Designing a minibinder for a helix-turn-helix regulator

The surface covered by this binder lies on a helix-turn-helix transcriptional regulator from Arcobacteraceae. It runs from a helical patch bearing tyrosines and lysines across neighboring loops and strands that carry further charged side chains.

The target sequence, which may be one domain of the protein: MTSTLNDKKETPKYMRATQLVKHLGIGKSTLYYYIKENKIPKGKKISERVVVFEVAEVEKALFGEELSNG

The starting minibinder, 85 residues long: GIQDYLVDIRVYDRRTGEKLDELLIDFPAESEADYRELINIIRMIAEHYERKYRNYKLRFEIIMDRNGREAVYTGNTARSVINQL

Computed backbone of the complex, before any changes:
Amino acid sequence: MTSTLNDKKETPKYMRATQLVKHLGIGKSTLYYYIKENKIPKGKKISERVVVFEVAEVEKALFGEELSNG
Amino acid sequence: GIQDYLVDIRVYDRRTGEKLDELLIDFPAESEADYRELINIIRMIAEHYERKYRNYKLRFEIIMDRNGREAVYTGNTARSVINQL
């Protein structure tokens, strides 16, 4: 009940890989394994050297339609 | 992070110069164990590309950005490029 980290506001819409794996409770190697197997979409390249993942799309790919309250 | 790595793994058809595949790895490393995990991930992807594109003559390019400092490694096999890291 008190374990939510909401002093950083709500869950970001986009996360870098390290933040994403902590959010999902998986390892870094597992994330990239899933990406190579096309089970998680590749991140979005937002500049030449910056990649972020849309959290909702990753969660949809892994778990179907949600981890949100909807 | 302390050592922010962005790694761009690219594989090309050596005969045509066509880029066959590419993956970006965003990985902060705080320890030698973190760095070993990063190298293992890069190996996994490079070996996957060797299997996926086994009917091609390949050239790998790994661009490793460490806190804004870029290094480029090239080789014709996964092993040869990983051994440079």

The binder's second strand runs past target Lys42, Val51, Tyr32 and Arg16, while its first helix lies against target Ser29, Tyr32, Tyr33 and Lys36. All structures and binding effects here are model predictions, and experiments might show otherwise. Each mutant is made from, and compared with, the parent, meaning the best design so far. Substitutions are always in the binder.

Ile45, in the binder's first helix, rests against target Lys36. What does Ile45Phe do?

Result: It is expected to help, and this mutant becomes the parent. Phe45 keeps target Lys36 and also reaches Tyr32 and Ile35, so the larger ring probably covers nonpolar surface that isoleucine leaves open. Elsewhere, binder Asp34 gains a salt bridge to target Lys28.

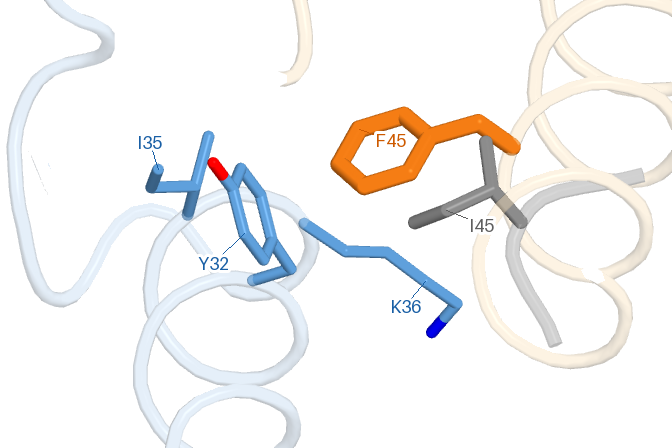
Ile45Phe beside target Tyr32, Ile35 and Lys36, with the old side chain gray, the new one orange and target residues blue. These views use one predicted model apiece and draw its polar contacts as dashes; the discussion ignores those that don't recur across predictions.

Binder Ile41 touches target Ser29 and Tyr32, Met44 touches Tyr32, Tyr33 and Lys36, and Phe45 touches Tyr32, Ile35 and Lys36. What happens when Ile41Tyr/Met44Tyr/Phe45Trp enlarges all three?

Result: By the model, the mutant is far less likely to bind, and it cannot be placed reliably on the target. Crowding is plausible, though no single substitution can be blamed.

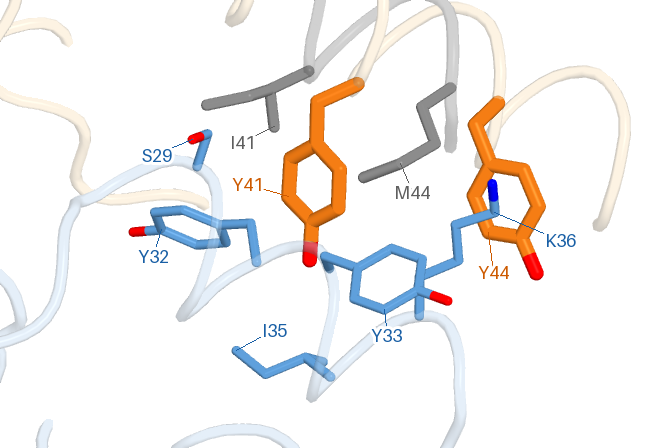
Ile41Tyr and Met44Tyr with target Ser29, Tyr32, Tyr33, Ile35 and Lys36.

Glu22, on the binder's second strand, hydrogen-bonds through its backbone to target Lys42. Does the charge reversal Glu22Arg matter?

Result: The predicted effect is strongly negative. The backbone bond survives and binder Asp4 gains a salt bridge to target Arg16, so the contacts do not explain the loss. Nearby target lysines may repel the arginine.

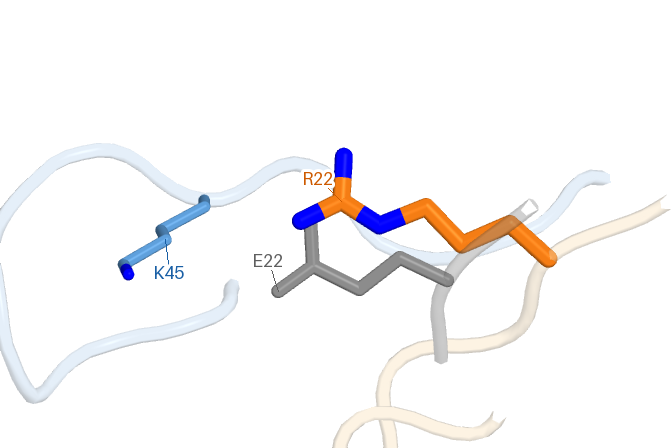
Glu22Arg with target Lys45.

Next door, binder Leu23 leans on target Lys42. How does Leu23Tyr fare?

Result: It is predicted to destabilize the complex greatly. Tyr23 adds contacts with target Tyr32 and Ile35, but binder Phe45 loses Ile35 and binder Asp21 loses its salt bridge to target Lys42. The ring seems to win its place at its neighbors' expense.

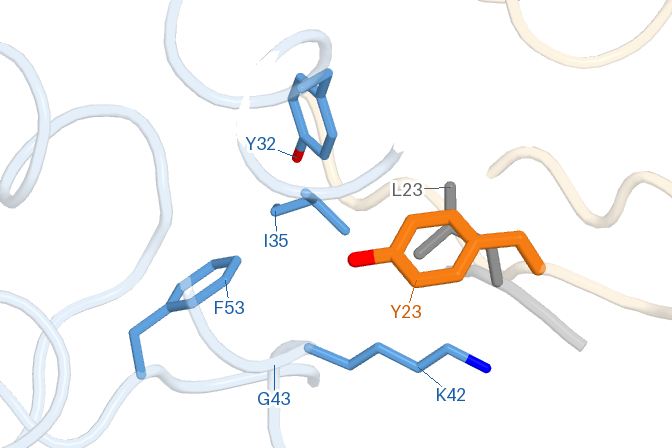
Leu23Tyr among target Tyr32, Ile35, Lys42, Gly43 and Phe53.

Glu70, on the binder's fourth strand, only grazes target Arg49. What follows when Glu70Asn removes its charge?

Result: Predicted binding is about the same, and the parent stays. Asn70 has no lasting target contact, suggesting that the original one contributes little.

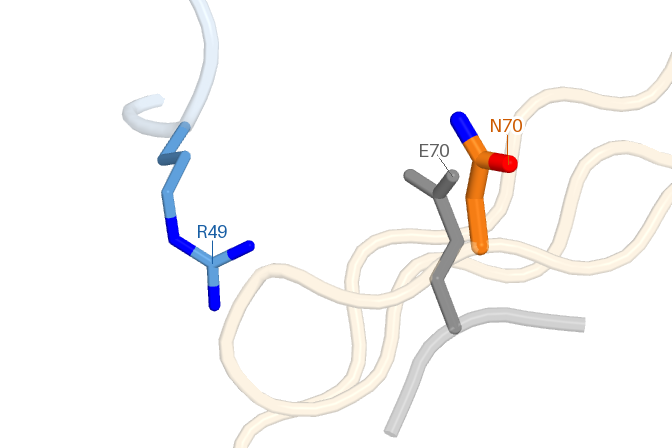
Glu70Asn with target Arg49.

Binder Leu6 lies against target Arg49, Leu24 lies against target Val51, and the Asp26 backbone bonds to target Tyr32. What about Leu6Phe/Leu24Phe/Asp26Glu?

Result: The predicted effect is neutral, and none is kept. Phe6 only brushes target Arg16 and Arg49, Phe24 meets Arg49 and Val51, and Glu26 keeps the backbone bond while pairing with Arg16. Gains and losses may cancel.

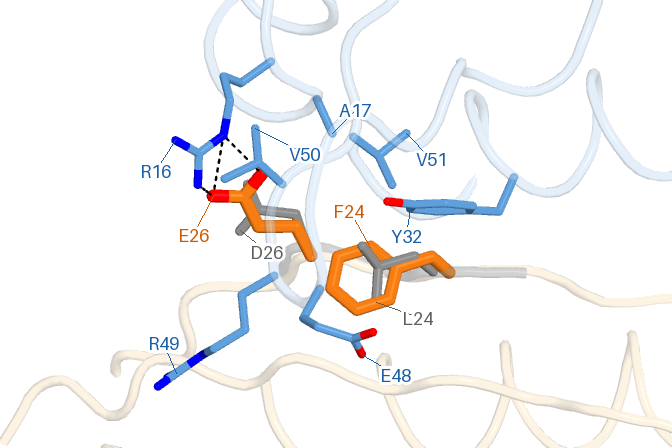
Leu24Phe and Asp26Glu with target residues including Arg16, Tyr32, Arg49 and Val51.

Binder Ile25 sits against target Tyr32. Does moving a methyl branch, as Ile25Leu does, make a difference?

Result: The change is expected to hurt. Leu25 still touches Tyr32, so the cause is not obvious. Isoleucine branches close to the backbone, which favors strands and may also fit the ring better.

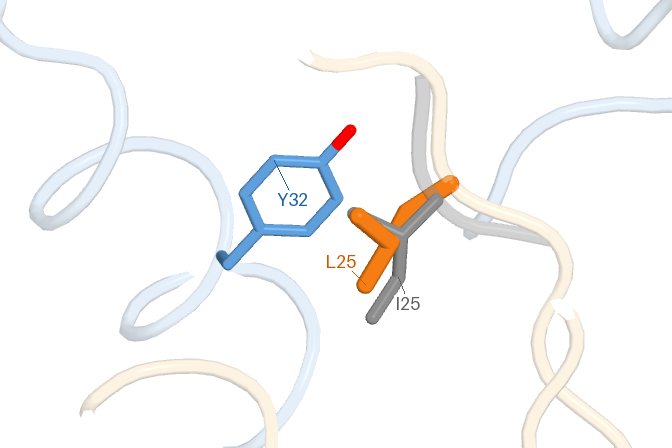
Ile25Leu with target Tyr32.

Glu37, in the binder's first helix, nestles against target Ser29 and hydrogen-bonds to both its side chain and its backbone. What does Glu37Thr bring?

Result: This mutant is less likely to bind, by the model. Thr37 scarcely reaches Ser29, and is probably too short to make glutamate's hydrogen bonds.

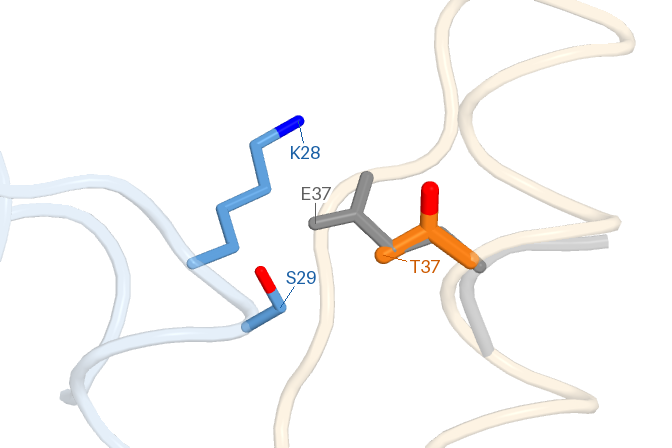
Glu37Thr with target Lys28 and Ser29.

The binder's Glu22 backbone bonds to target Lys42, Glu37 bonds to Ser29, and Phe45 covers Tyr32, Ile35 and Lys36. Where does Glu22Gly/Glu37Leu/Phe45Val lead?

Result: A large destabilization is predicted, with no dependable binding arrangement. Glycine loosens strands, leucine's side chain cannot hydrogen-bond, and valine is small. Any of these could contribute.

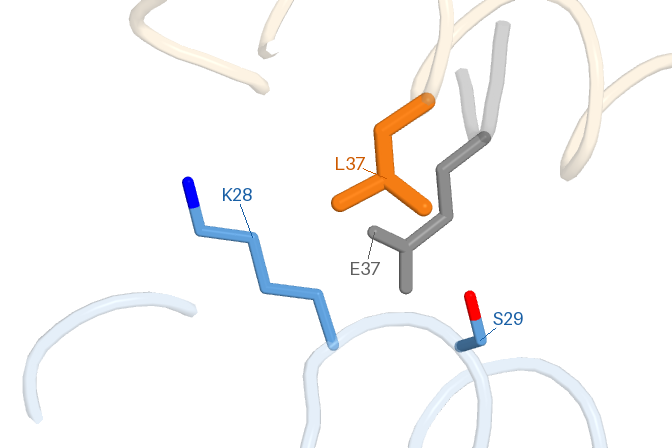
Glu37Leu with target Lys28 and Ser29.

And what of Phe45Val alone, replacing the ring that covers target Tyr32, Ile35 and Lys36?

Result: It is expected to hurt badly. Val45 makes no persistent target contact. Binder Leu23 also comes off target Lys42, Asp34 loses target Lys28, and Glu37 loses its bond to the Ser29 backbone. Both isoleucine and valine trail phenylalanine, suggesting that the ring's reach helps seat the whole helix.

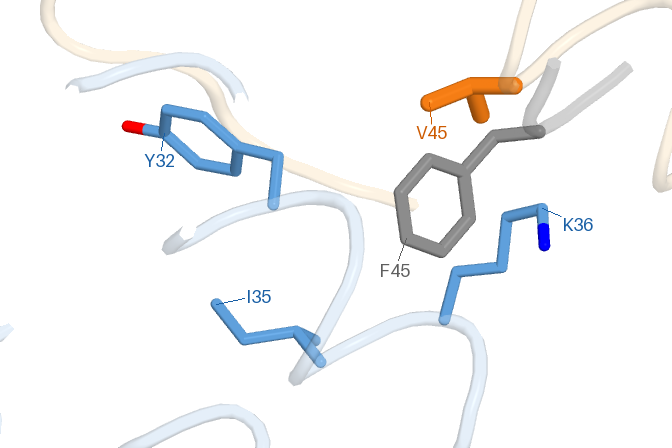
Phe45Val with target Tyr32, Ile35 and Lys36.

Asp8, on the binder's first strand, has a glancing contact with target Lys45. Does Asp8Asn shift anything?

Result: Predicted binding hardly moves, so Asp8 stays. Asn8 hydrogen-bonds to the backbone of target Glu48, but that may merely replace a bond to water.

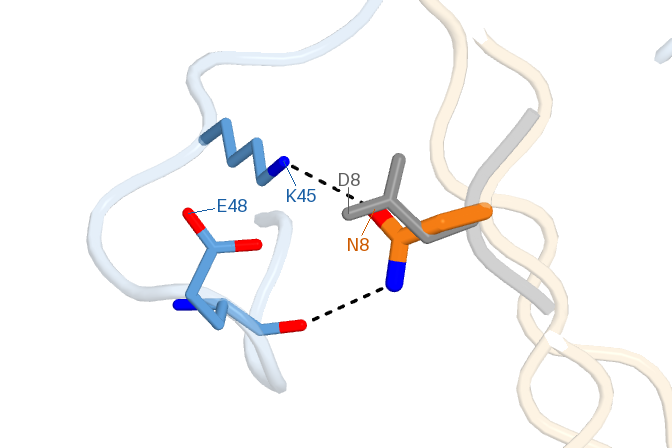
Asp8Asn with target Lys45 and Glu48.

Binder Glu70 skims target Arg49. What if Glu70Asp keeps the charge on a shorter side chain?

Result: By the model, the mutant is about as likely to bind as the parent, which is retained. Asp70 touches Arg49 just as faintly.

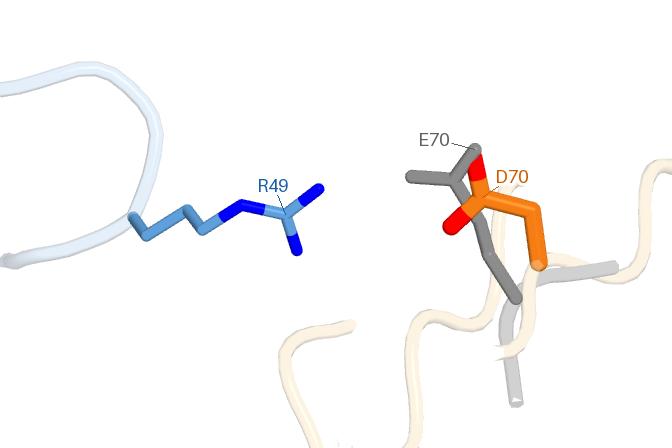
Glu70Asp with target Arg49.

Binder Asp21 forms a salt bridge with target Lys42. How does the complex respond to Asp21Ala?

Result: The predicted effect is large and negative. Ala21 has no stable contact with the target, so the charge pair probably anchors this end of the strand. The same bridge disappears in Leu23Tyr.

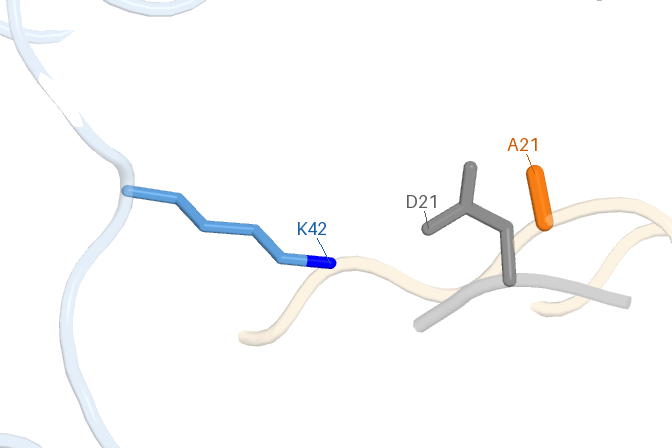
Asp21Ala with target Lys42.

Binder Leu23 rests on target Lys42. What does the polar substitution Leu23Gln do?

Result: It is predicted to stabilize the complex and joins Phe45 in the parent. Gln23 only lightly touches target Tyr32, Ile35 and Lys42, and binder Pro28 and Asp34 lose their bonds to target Lys28, so the contacts leave the gain unexplained. A slim, flexible amide may suit this spot beside a lysine better than leucine or bulky tyrosine.

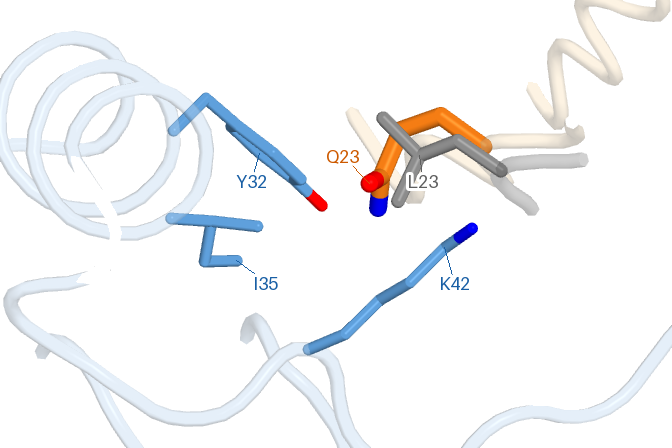
Leu23Gln with target Tyr32, Ile35 and Lys42.

Binder Ile25 still lies on target Tyr32. What happens when Ile25Tyr sets ring against ring?

Result: Binding becomes much less likely, by the model. Tyr25 keeps the contact, and binder Pro28 and Asp34 regain their bonds to target Lys28, none of which accounts for the loss. Taken with Ile25Leu, this suggests that isoleucine's particular shape matters.

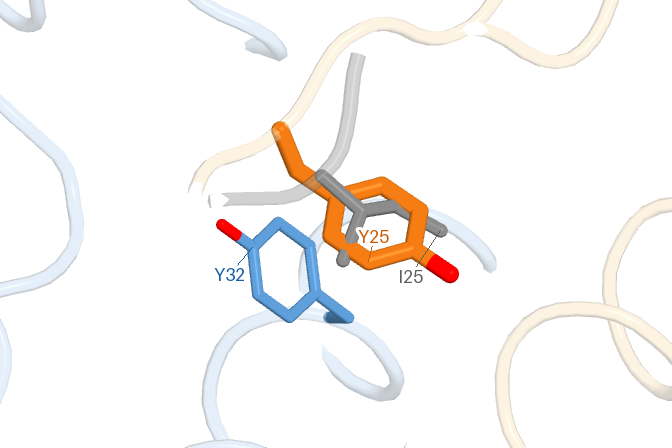
Ile25Tyr with target Tyr32.

Binder Leu6 meets target Arg49, Gln23 brushes Tyr32, Ile35 and Lys42, and Leu24 covers Val51. How does Leu6Tyr/Gln23Leu/Leu24Gly compare?

Result: The combination is expected to hurt. Tyr6 spreads over target Glu48, Arg49 and Val51, Leu23 returns to Lys42, and binder Pro28 regains its bond to Lys28. However, Gly24 hardly reaches Val51, and binder Asp26 loses its backbone bond to target Tyr32. These losses and the removal of Gln23 may outweigh the added packing.

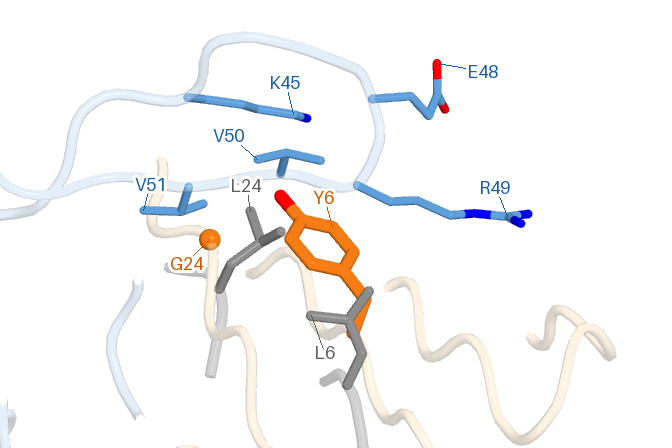
Leu6Tyr and Leu24Gly with target Lys45, Glu48, Arg49, Val50 and Val51.

Binder Gln3, on the first strand, and Asn67, in a loop, have no lasting target contacts, while Glu70 grazes target Arg49. What comes of Gln3His/Asn67Asp/Glu70Lys?

Result: The predicted effect is positive, and all three are carried forward. Lys70 forms a salt bridge with target Glu48, Asp67 lightly touches target Arg49, and His3 makes no consistent contact. Binder Pro28 also recovers its backbone bond to target Lys28. The new charge pair is a plausible cause, since neither Asn70 nor Asp70 offers it, but Glu70Lys is not tested alone.

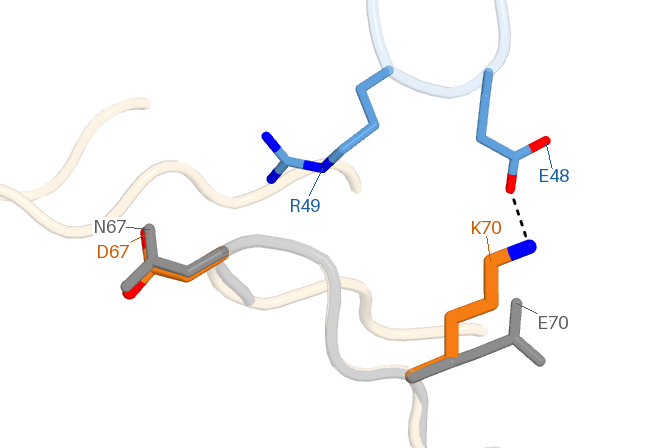
Glu70Lys and Asn67Asp with target Glu48 and Arg49, the old binder laid onto the new pose.

This mutant is the best design overall. It carries Gln3His/Leu23Gln/Ile45Phe/Asn67Asp/Glu70Lys and is, by the model, far more likely to bind than the starting design, with a confidently predicted interface.

Its sequence: GIHDYLVDIRVYDRRTGEKLDEQLIDFPAESEADYRELINIIRMFAEHYERKYRNYKLRFEIIMDRDGRKAVYTGNTARSVINQL

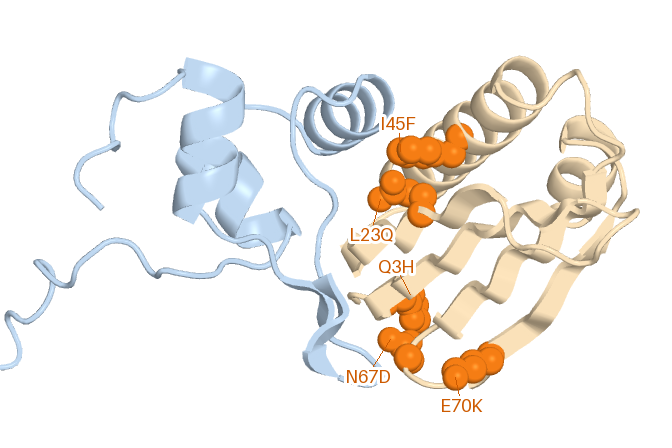
The final complex, with the target pale blue, the binder pale orange and side chains that differ from the start as orange spheres.

What, then, does this target want? On the binder's helix, the predictions favor phenylalanine at 45, spanning target Tyr32, Ile35 and Lys36, and glutamate at 37, long enough to hydrogen-bond with target Ser29. Binder Ile41 and Met44 pack between them. On the second strand, they favor an acid at 21 for target Lys42, glutamate over arginine at 22, glutamine at 23 and isoleucine at 25 against target Tyr32, with Leu24 and Asp26 retained against target Val51 and Arg16. At the edge, lysine at 70 facing target Glu48 looks favorable, though the evidence comes from a combination.

The predictions disfavor shrinking position 45 or 37, enlarging 41, 44 and 45 together, removing the charge at 21, and placing tyrosine at 23 or 25. An added contact does not by itself improve predicted binding, so each substitution is best judged also by what it does to its neighbors.